# Fitting a Helical Minibinder to a Nucleotidyltransferase Surface

How can a small helical protein cover a surface where greasy patches lie among polar and charged groups? Burying hydrocarbon is favorable, but stripping water from a polar group is costly unless a new partner takes its place. The target here, a nucleotidyltransferase family protein from Rhodothermaceae, poses this problem across its helices, strands and loops.

Target sequence: MPTHNSITGMPRLQPEVQHALAFTRQWLQRAYGERLHHLILYGSQARGEAHAESDVDLILVLQGPVDIATELKRLTVLKLELLDRFGRYVSFQPVDVHTFQDTSHPFFRNVHAEGISLL

Starting binder, 76 residues: SEELLREFIREMRELRREVDEVESEEELDELMERFIDFLEEMRDRGFKVGIEAFALIYEFLVGAVRKLRELRRRAQ

Computed backbone of the complex, before any changes:
Amino acid sequence: MPTHNSITGMPRLQPEVQHALAFTRQWLQRAYGERLHHLILYGSQARGEAHAESDVDLILVLQGPVDIATELKRLTVLKLELLDRFGRYVSFQPVDVHTFQDTSHPFFRNVHAEGISLL
Amino acid sequence: SEELLREFIREMRELRREVDEVESEEELDELMERFIDFLEEMRDRGFKVGIEAFALIYEFLVGAVRKLRELRRRAQ
């Protein structure tokens, strides 16, 4: 039996989701550079429970101080491009590294257990 | 402060409930603007988004995206 820490491969994703995620990674790398710590796929896509029109949930982990309102406004352009180019509804949740690493709340424990790093 | 966190929780729960009541993209856009304005107000009042606040923001954002998809599906 493999160890708990031997994570199996990425769940099977629809082609449009794969393309949307590749576009997202490139866009975020250009926009954030070294601040981009993790991009985490979460929700039904990460659990392998997605259907043809499932939303895509992403947690954007950034180094340094994060003002969530500012980052959400910046990400609006990307969200619209993903819908226009790939027909995918994408949720972005910005978070700083310290908050992301705090597993005292069940939410982040679940993210660490189920989430898939795309970087 | 604990009082700011309680205010944050109360407002986020209300915003989340209102997502379910949205009937148009215009209403969803207005709700999103209220949400952003609220985050900016709380920031200006010194509120630091911690882990419980973050979970509430996550639930709102996912709900809003799901609502947008539902509204656009209806328009087809």

Every structure and binding effect below comes from computation, not measurement. All mutations are in the binder, and each mutant is built on and compared with the baseline, the best design so far.

## Helices 2 and 3 along the target

Problem: What happens when Arg43Phe in helix 2 is combined with Ile57Val, Leu61Ser and Val62Ile in helix 3?

Solution: The set is predicted to destabilize the complex severely and is discarded. In the baseline, Arg43 forms a salt bridge with target Asp67, Ile57 and Leu61 lie against target Gln93, and Leu61 also meets target Leu72; Val62 only grazes the surface. Losing a charge pair and nonpolar bulk together could be costly, but the mutant cannot be placed reliably and no single mutation can be blamed.

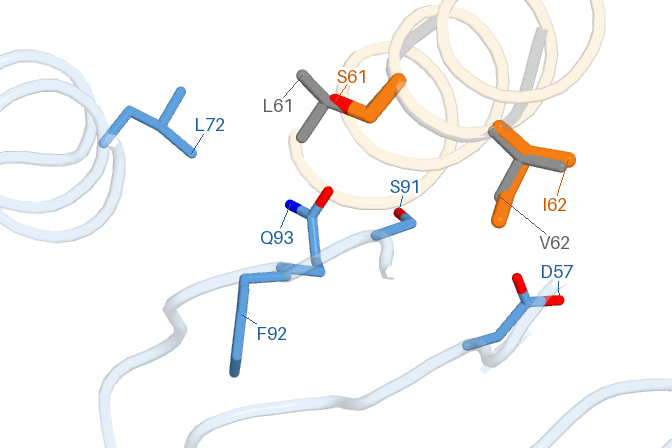
Leu61Ser and Val62Ile overlaid on the baseline pose near target Asp57, Leu72 and Gln93, with old side chains gray, new ones orange and target residues blue. In every panel, a dashed line is a polar contact in that particular model; some don't hold up in repeat predictions, and the text doesn't count them.

Problem: How does Met32Lys, in helix 2, affect the complex?

Solution: It is predicted to improve binding and becomes the baseline. Neither side chain holds a steady contact with the target. Elsewhere, binder Phe54 trades target Phe107 for Thr99, binder Arg73 settles against target Glu53, and binder Ile57 leaves target Gln93. These shifts offer no clear explanation.

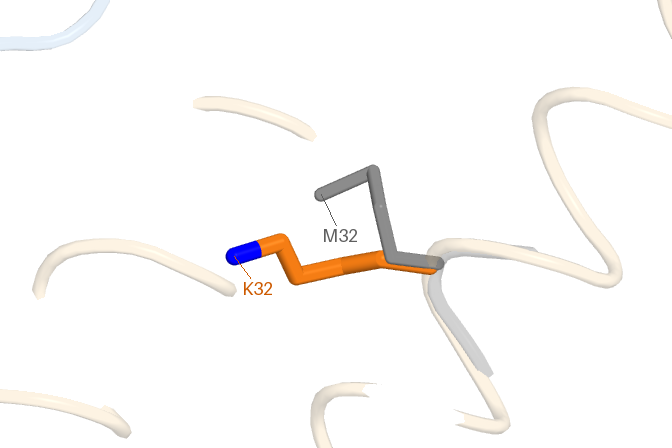
Met32Lys, with no target residue near enough to draw.

## The acidic loop and Tyr89 of the target

Problem: What follows from Arg69Gln, a neutral replacement late in helix 3?

Solution: This is a predicted loss, so Arg69 stays. Glutamine still rests on target Tyr89 but exchanges the salt bridge to target Asp55 for a hydrogen bond to the backbone of target Glu53. Binder Arg66 takes over Asp55, while binder Arg73 loses its bridge to Glu53 and Val65 loses touch with Asp55. The rearranged network may fit this loop less well.

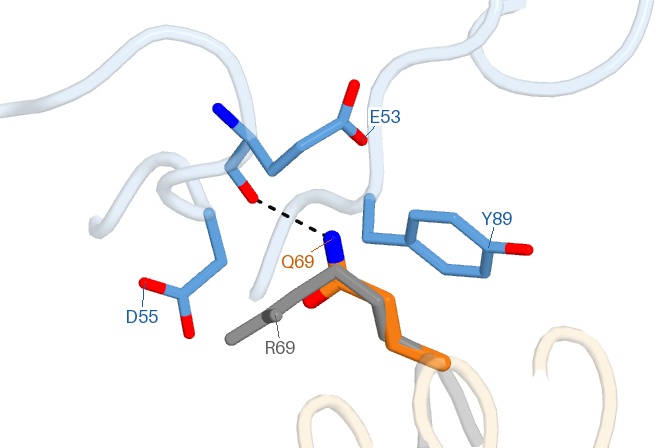
Arg69Gln beside target Glu53, Asp55 and Tyr89.

Problem: One turn earlier, what does Val65Thr do?

Solution: The mutation is predicted to stabilize the complex and is carried forward. Threonine keeps valine's contacts with target Asp55 and Tyr89 but not Ser91, and binder Arg69 gains a hydrogen bond to the target's Glu53 backbone. A similar branched shape bearing a hydroxyl may suit these polar surroundings, although Thr65 shows no hydrogen bond of its own to the target.

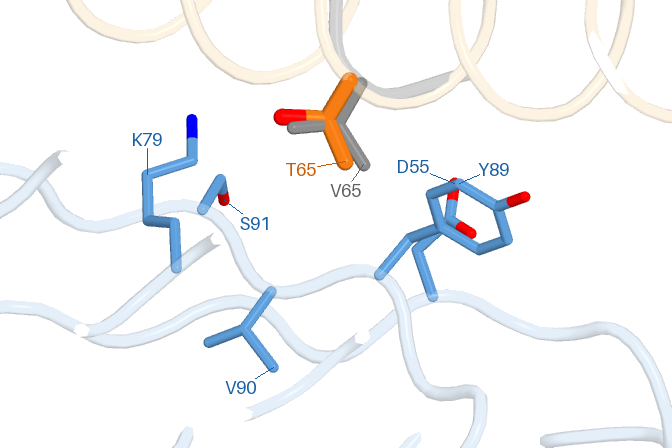
Val65Thr among target Asp55, Tyr89 and Ser91.

## The nonpolar patches

Problem: How does the binder fare with Ile36Met and Leu39Asn in helix 2, plus Phe54Asn and Ile57Ala in helix 3?

Solution: Binding is predicted to diminish sharply, and the baseline stands. Ile36 normally covers target Ala69, Leu72 and Lys73, with Leu39 also on Ala69. Phe54 sits among target Gln93, Val95, Phe107 and Phe108, whereas Ile57 makes only glancing contact. No dependable pose emerges for the mutant; together, the mutations plausibly remove too much hydrophobic surface.

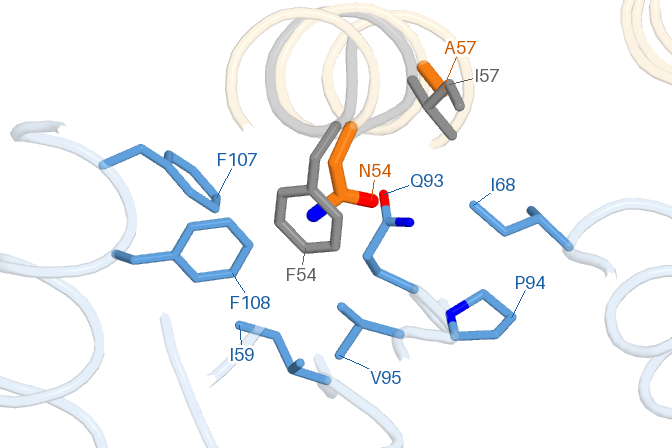
Phe54Asn and Ile57Ala overlaid on the baseline pose near target Gln93, Val95, Phe107 and Phe108.

Problem: What about Phe35Trp in helix 2 with Ile51Met, Phe54Trp and Leu68Val in helix 3?

Solution: The combination is expected to hurt greatly and is dropped. In the baseline, Phe35 meets target Leu72, Ile51 meets target His105 and Phe108, Phe54 occupies the neighboring patch, and Leu68 leans on target Tyr89. The replacements remain hydrophobic, so shape may be the trouble, but the mutant's placement is too uncertain to tell.

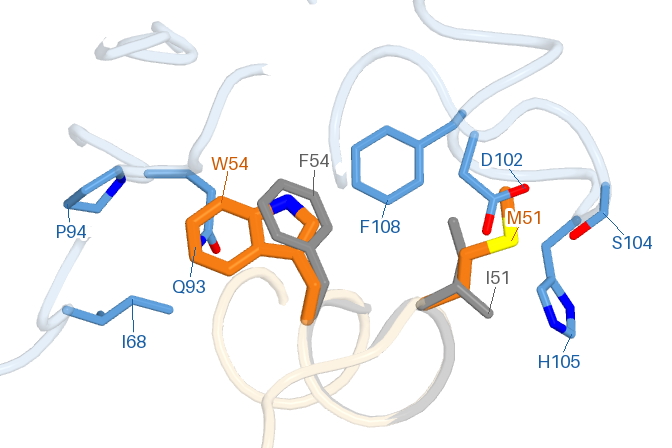
Phe54Trp and Ile51Met overlaid on the baseline pose near target Gln93, His105 and Phe108.

## The arginines of helix 3

Problem: What is the effect of Arg69Lys, which keeps the positive charge?

Solution: Lysine is predicted to impair binding, so arginine is retained. The salt bridge to target Asp55, the hydrogen bond to the target's Glu53 backbone and the contact with target Tyr89 all survive. However, neither this side chain nor binder Thr65 now nestles against Asp55. Charge alone apparently does not reproduce arginine's fit.

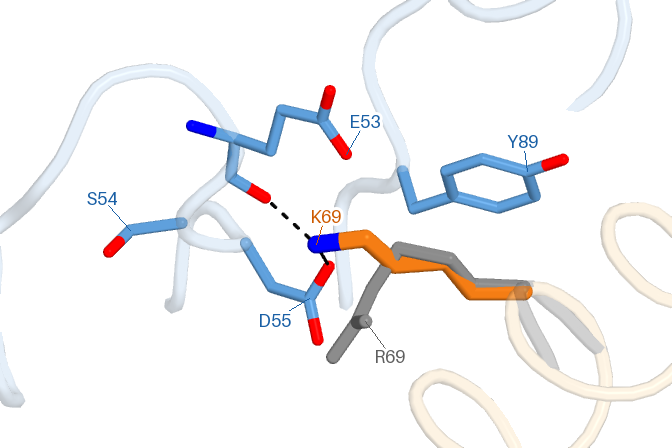
Arg69Lys beside target Glu53, Asp55 and Tyr89.

Problem: How does Arg72Gln, a turn farther along, compare?

Solution: Predicted binding is essentially unchanged, and Arg72 remains. Arginine lies against target Leu83 and Tyr89; glutamine gives up Leu83 but adds a hydrogen bond to Tyr89. Binder Arg69 also loses its bond to the target's Glu53 backbone, so gains and losses may cancel.

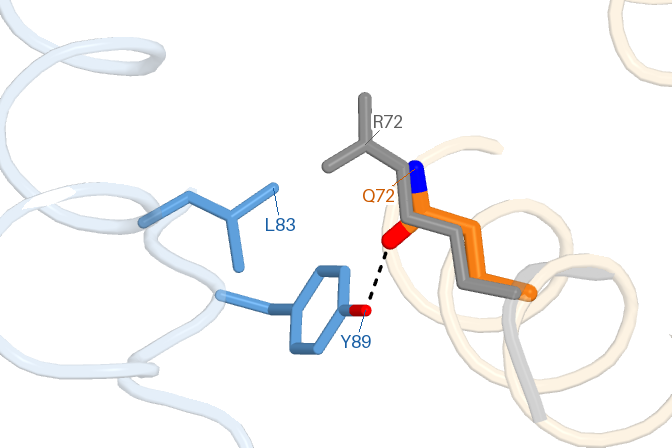
Arg72Gln with target Leu83 and Tyr89.

## The aromatic patch and Gln93 of the target

Problem: What results from Asp29Leu in helix 2 together with Ile51Pro, Ala55Val and Leu61Asn in helix 3?

Solution: The four are predicted to boost binding and enter the baseline together. Pro51 keeps isoleucine's contacts with target His105 and Phe108 and adds Thr99; proline is often comfortable at the start of a helix, as here. Val55 reaches target Phe107, which alanine does not. Asn61 stays on target Leu72 and turns leucine's nonpolar contact with target Gln93 into a hydrogen bond. Position 29 has no lasting target contact in either form. This mutant alone cannot assign the credit.

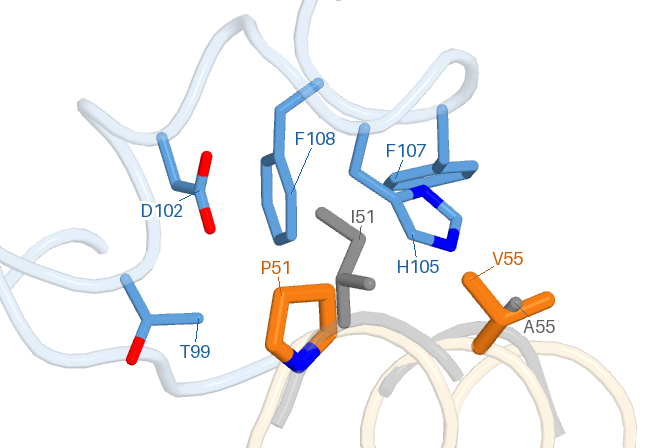
Ile51Pro and Ala55Val against target Thr99, His105, Phe107 and Phe108.

Problem: What does the reversal Asn61Leu do?

Solution: It is predicted to be about neutral, and Asn61 is kept. Leucine touches target Leu72 and Gln93 without the hydrogen bond. That bond may merely repay the cost of removing an amide from water, and the preceding gain probably owes more to the other mutations.

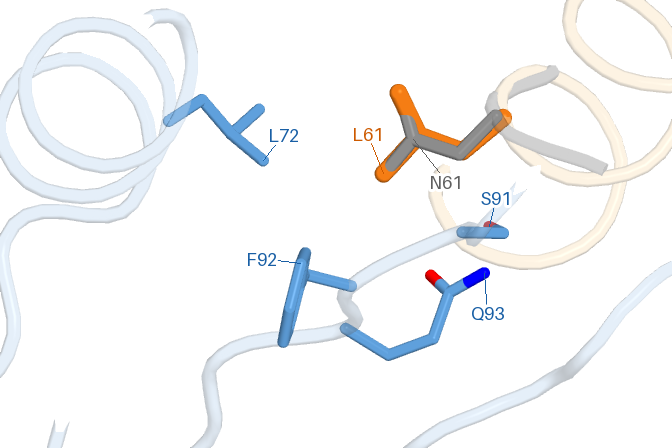
Asn61Leu beside target Leu72 and Gln93.

Problem: How do Lys32Gln and Arg43Lys in helix 2 fare alongside Pro51Gln and Phe54Tyr in helix 3?

Solution: No appreciable change in binding is predicted, and none is adopted. Gln32 removes a positive charge that in this baseline lies near target Lys79, and Lys43 preserves the bridge to target Asp67. Gln51 hydrogen-bonds to the target backbone at Thr99, Asp102 and His105. Tyr54 retains phenylalanine's contacts, adds target Ile68 and Pro94, and bonds to the target's Gln93 backbone. Desolvation costs may offset the new bonds, or opposing effects may be hidden within the set.

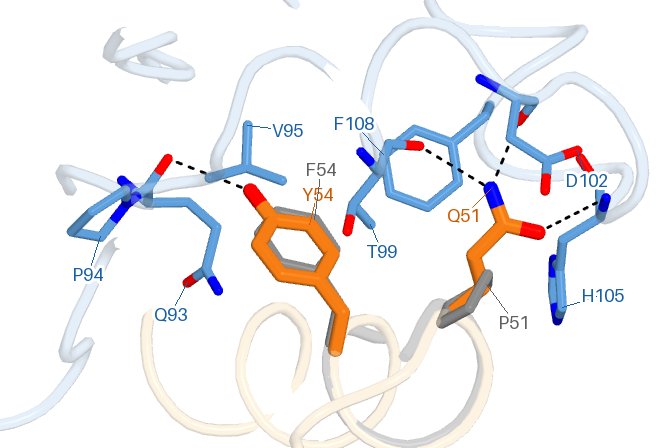
Phe54Tyr and Pro51Gln near target Gln93, Thr99, Asp102, His105 and Phe108.

## The target helix carrying Ala69

Problem: What comes of Glu40Met, in helix 2?

Solution: The complex is predicted to be about as stable as before, so Glu40 stays. Glutamate touches target Ala69 and pairs with target Lys73, while methionine only brushes them. This salt bridge seems to contribute little, perhaps because water competes for both charges.

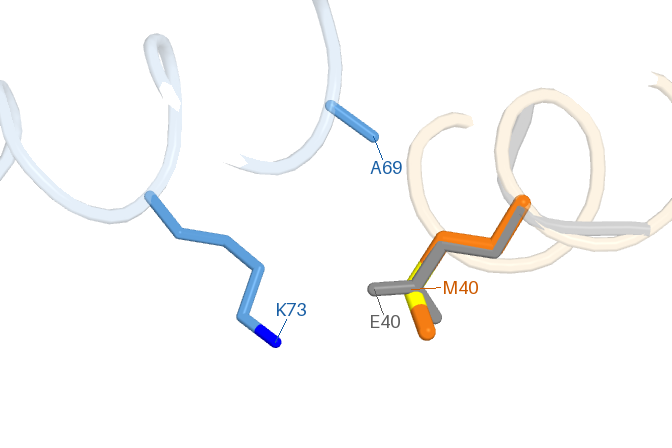
Glu40Met near target Ala69 and Lys73.

Problem: How does the isomer swap Ile36Leu, one turn away, turn out?

Solution: It is expected neither to help nor to hurt, and Ile36 is retained. Both residues cover target Ala69, Leu72 and Lys73, and binder Asn61 moves snugly against target Gln93. Either branching pattern appears to fit.

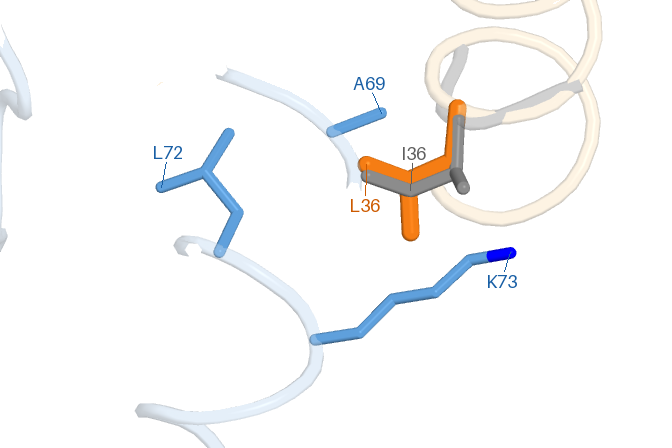
Ile36Leu against target Ala69, Leu72 and Lys73.

## The ends and flanks of the interface

Problem: At the start of helix 3, what does Pro51Leu change?

Solution: Predicted binding holds level, and proline remains. Leucine keeps target His105 and Phe108 while exchanging Thr99 for Asp102. Proline's ring therefore seems optional.

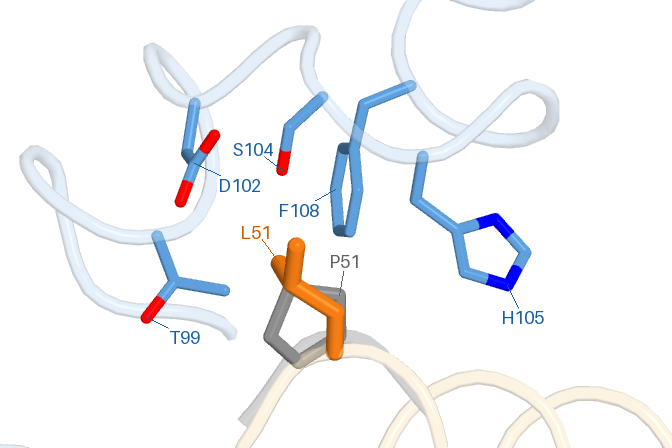
Pro51Leu near target Thr99, Asp102, His105 and Phe108.

Problem: What happens with Ile36His in helix 2 and Glu52Asp, Val55Pro and Arg69Met in helix 3?

Solution: The result is a large predicted loss, and the set is rejected. His36 keeps target Leu72 but loses Ala69 and Lys73. Asp52, like glutamate, only skims target His105. Pro55 adds His105 to valine's contact with target Phe107, though proline here could distort the helix. Met69 touches target Asp55 and Tyr89, leaving the salt bridge to binder Arg66. Binder Asn61 and Thr65 also slip off target Leu72 and Tyr89, respectively. Any of these changes could contribute.

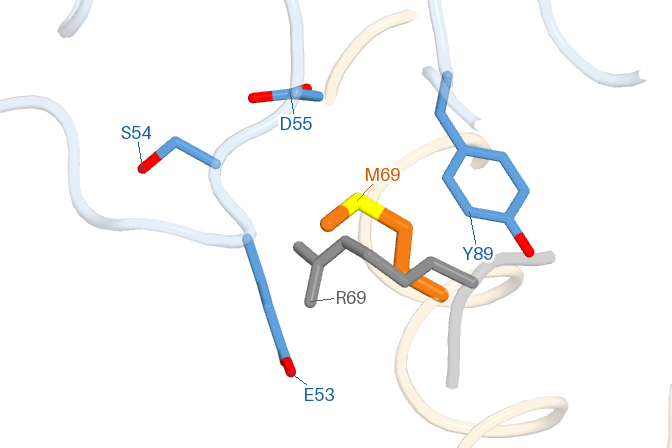
Arg69Met beside target Glu53, Asp55 and Tyr89.

Problem: What does Arg69Leu do by itself?

Solution: Its predicted effect is negligible, and Arg69 is kept. Leucine stays on target Tyr89, while binder Arg66 lies against target Asp55 and supplies the salt bridge, and binder Thr65 loses that aspartate. Position 69 thus need not be charged in this baseline. The contacts do not fully explain why glutamine, which also recruits Arg66, and lysine fare worse, though both are tested in earlier baselines.

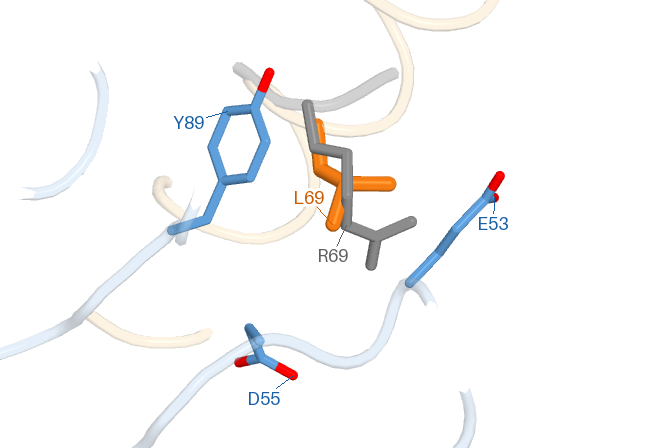
Arg69Leu beside target Glu53, Asp55 and Tyr89.

Problem: How does Arg45Lys, near the end of helix 2, affect binding?

Solution: It is predicted to make no real difference and is not carried forward. Neither residue engages the target consistently, and the charge is conserved.

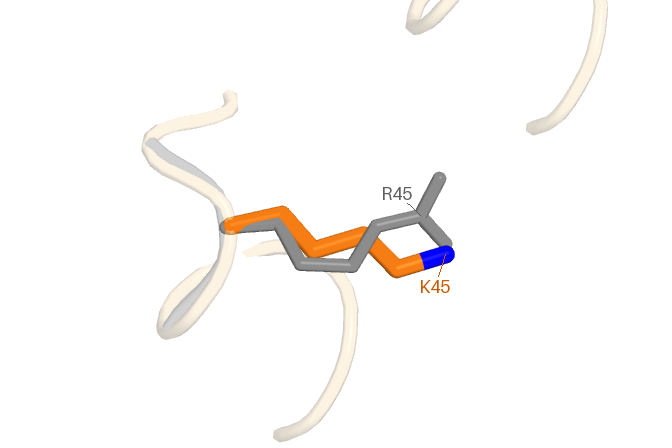
Arg45Lys, with no target residue within drawing range.

Problem: What follows when Ile36Tyr and Arg43Asn in helix 2 join Asn61Met and Arg69Lys in helix 3?

Solution: Together they are predicted to impair binding substantially, leaving the baseline in place. Tyr36 loses target Ala69, Asn43 forfeits the bridge to target Asp67, and Met61 keeps target Leu72 without the hydrogen bond to Gln93. Lys69 still pairs with target Asp55, and binder Arg72 gains a bond to target Tyr89. Arg69Lys is unfavorable alone in an earlier baseline, but its share here is unknown.

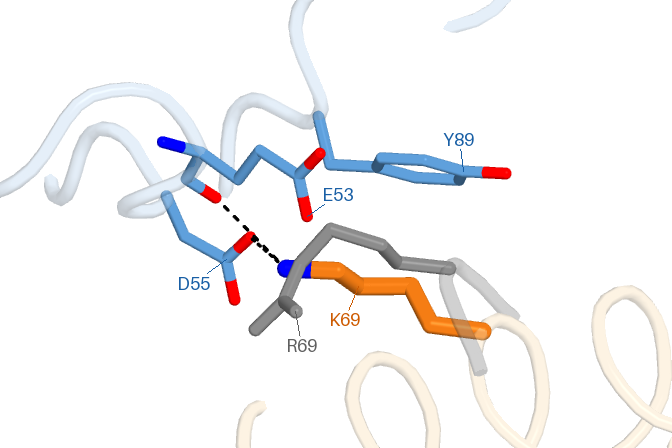
Arg69Lys near target Glu53, Asp55 and Tyr89.

## What this target wants from a binder

The best design overall carries Asp29Leu, Met32Lys, Ile51Pro, Ala55Val, Leu61Asn and Val65Thr. It is predicted to bind far better than the starting design, with a confidently modelled interface.

Its sequence: SEELLREFIREMRELRREVDEVESEEELLELKERFIDFLEEMRDRGFKVGPEAFVLIYEFNVGATRKLRELRRRAQ

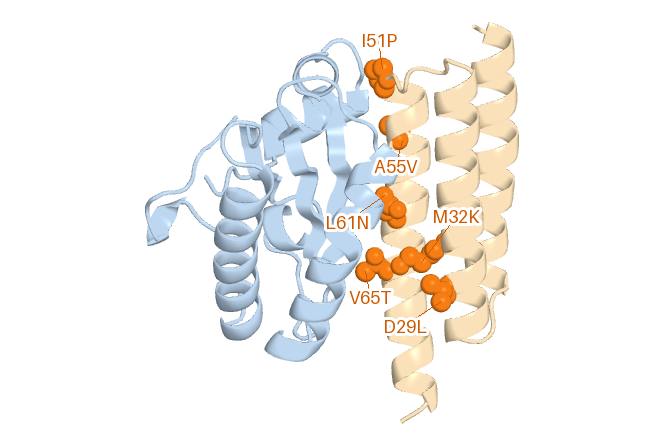
The whole final complex, with the target pale blue, the binder pale orange and side chains that differ from the start as orange spheres.

On helix 2, the predictions favor nonpolar Phe35, Ile36 or Leu36, and Leu39 over target Ala69 and Leu72, with a positive residue at 43 facing target Asp67. The charge at binder position 40 appears dispensable.

On helix 3, they favor phenylalanine, or possibly tyrosine, at 54 against target Val95, Phe107 and Phe108, flanked by proline or leucine at 51 and valine at 55. Binder Tyr58, never varied, lies on target Tyr42, Gln93 and Phe107 and hydrogen-bonds to target Asp57. Position 61 accepts asparagine or leucine. Farther along, the predictions prefer threonine to valine at 65, in a design where binder Leu68 and Arg72 rest on target Tyr89 and arginines face target Glu53 and Asp55. Binder position 69 takes arginine, or leucine with Arg66 covering the charge.

The predictions disfavor glutamine or lysine at binder position 69. They also warn against combinations that strip or enlarge several nonpolar contacts, put a ring at 36 or remove the charge at 43, although those effects are never isolated. Extra hydrogen bonds alone are no guarantee of a predicted gain.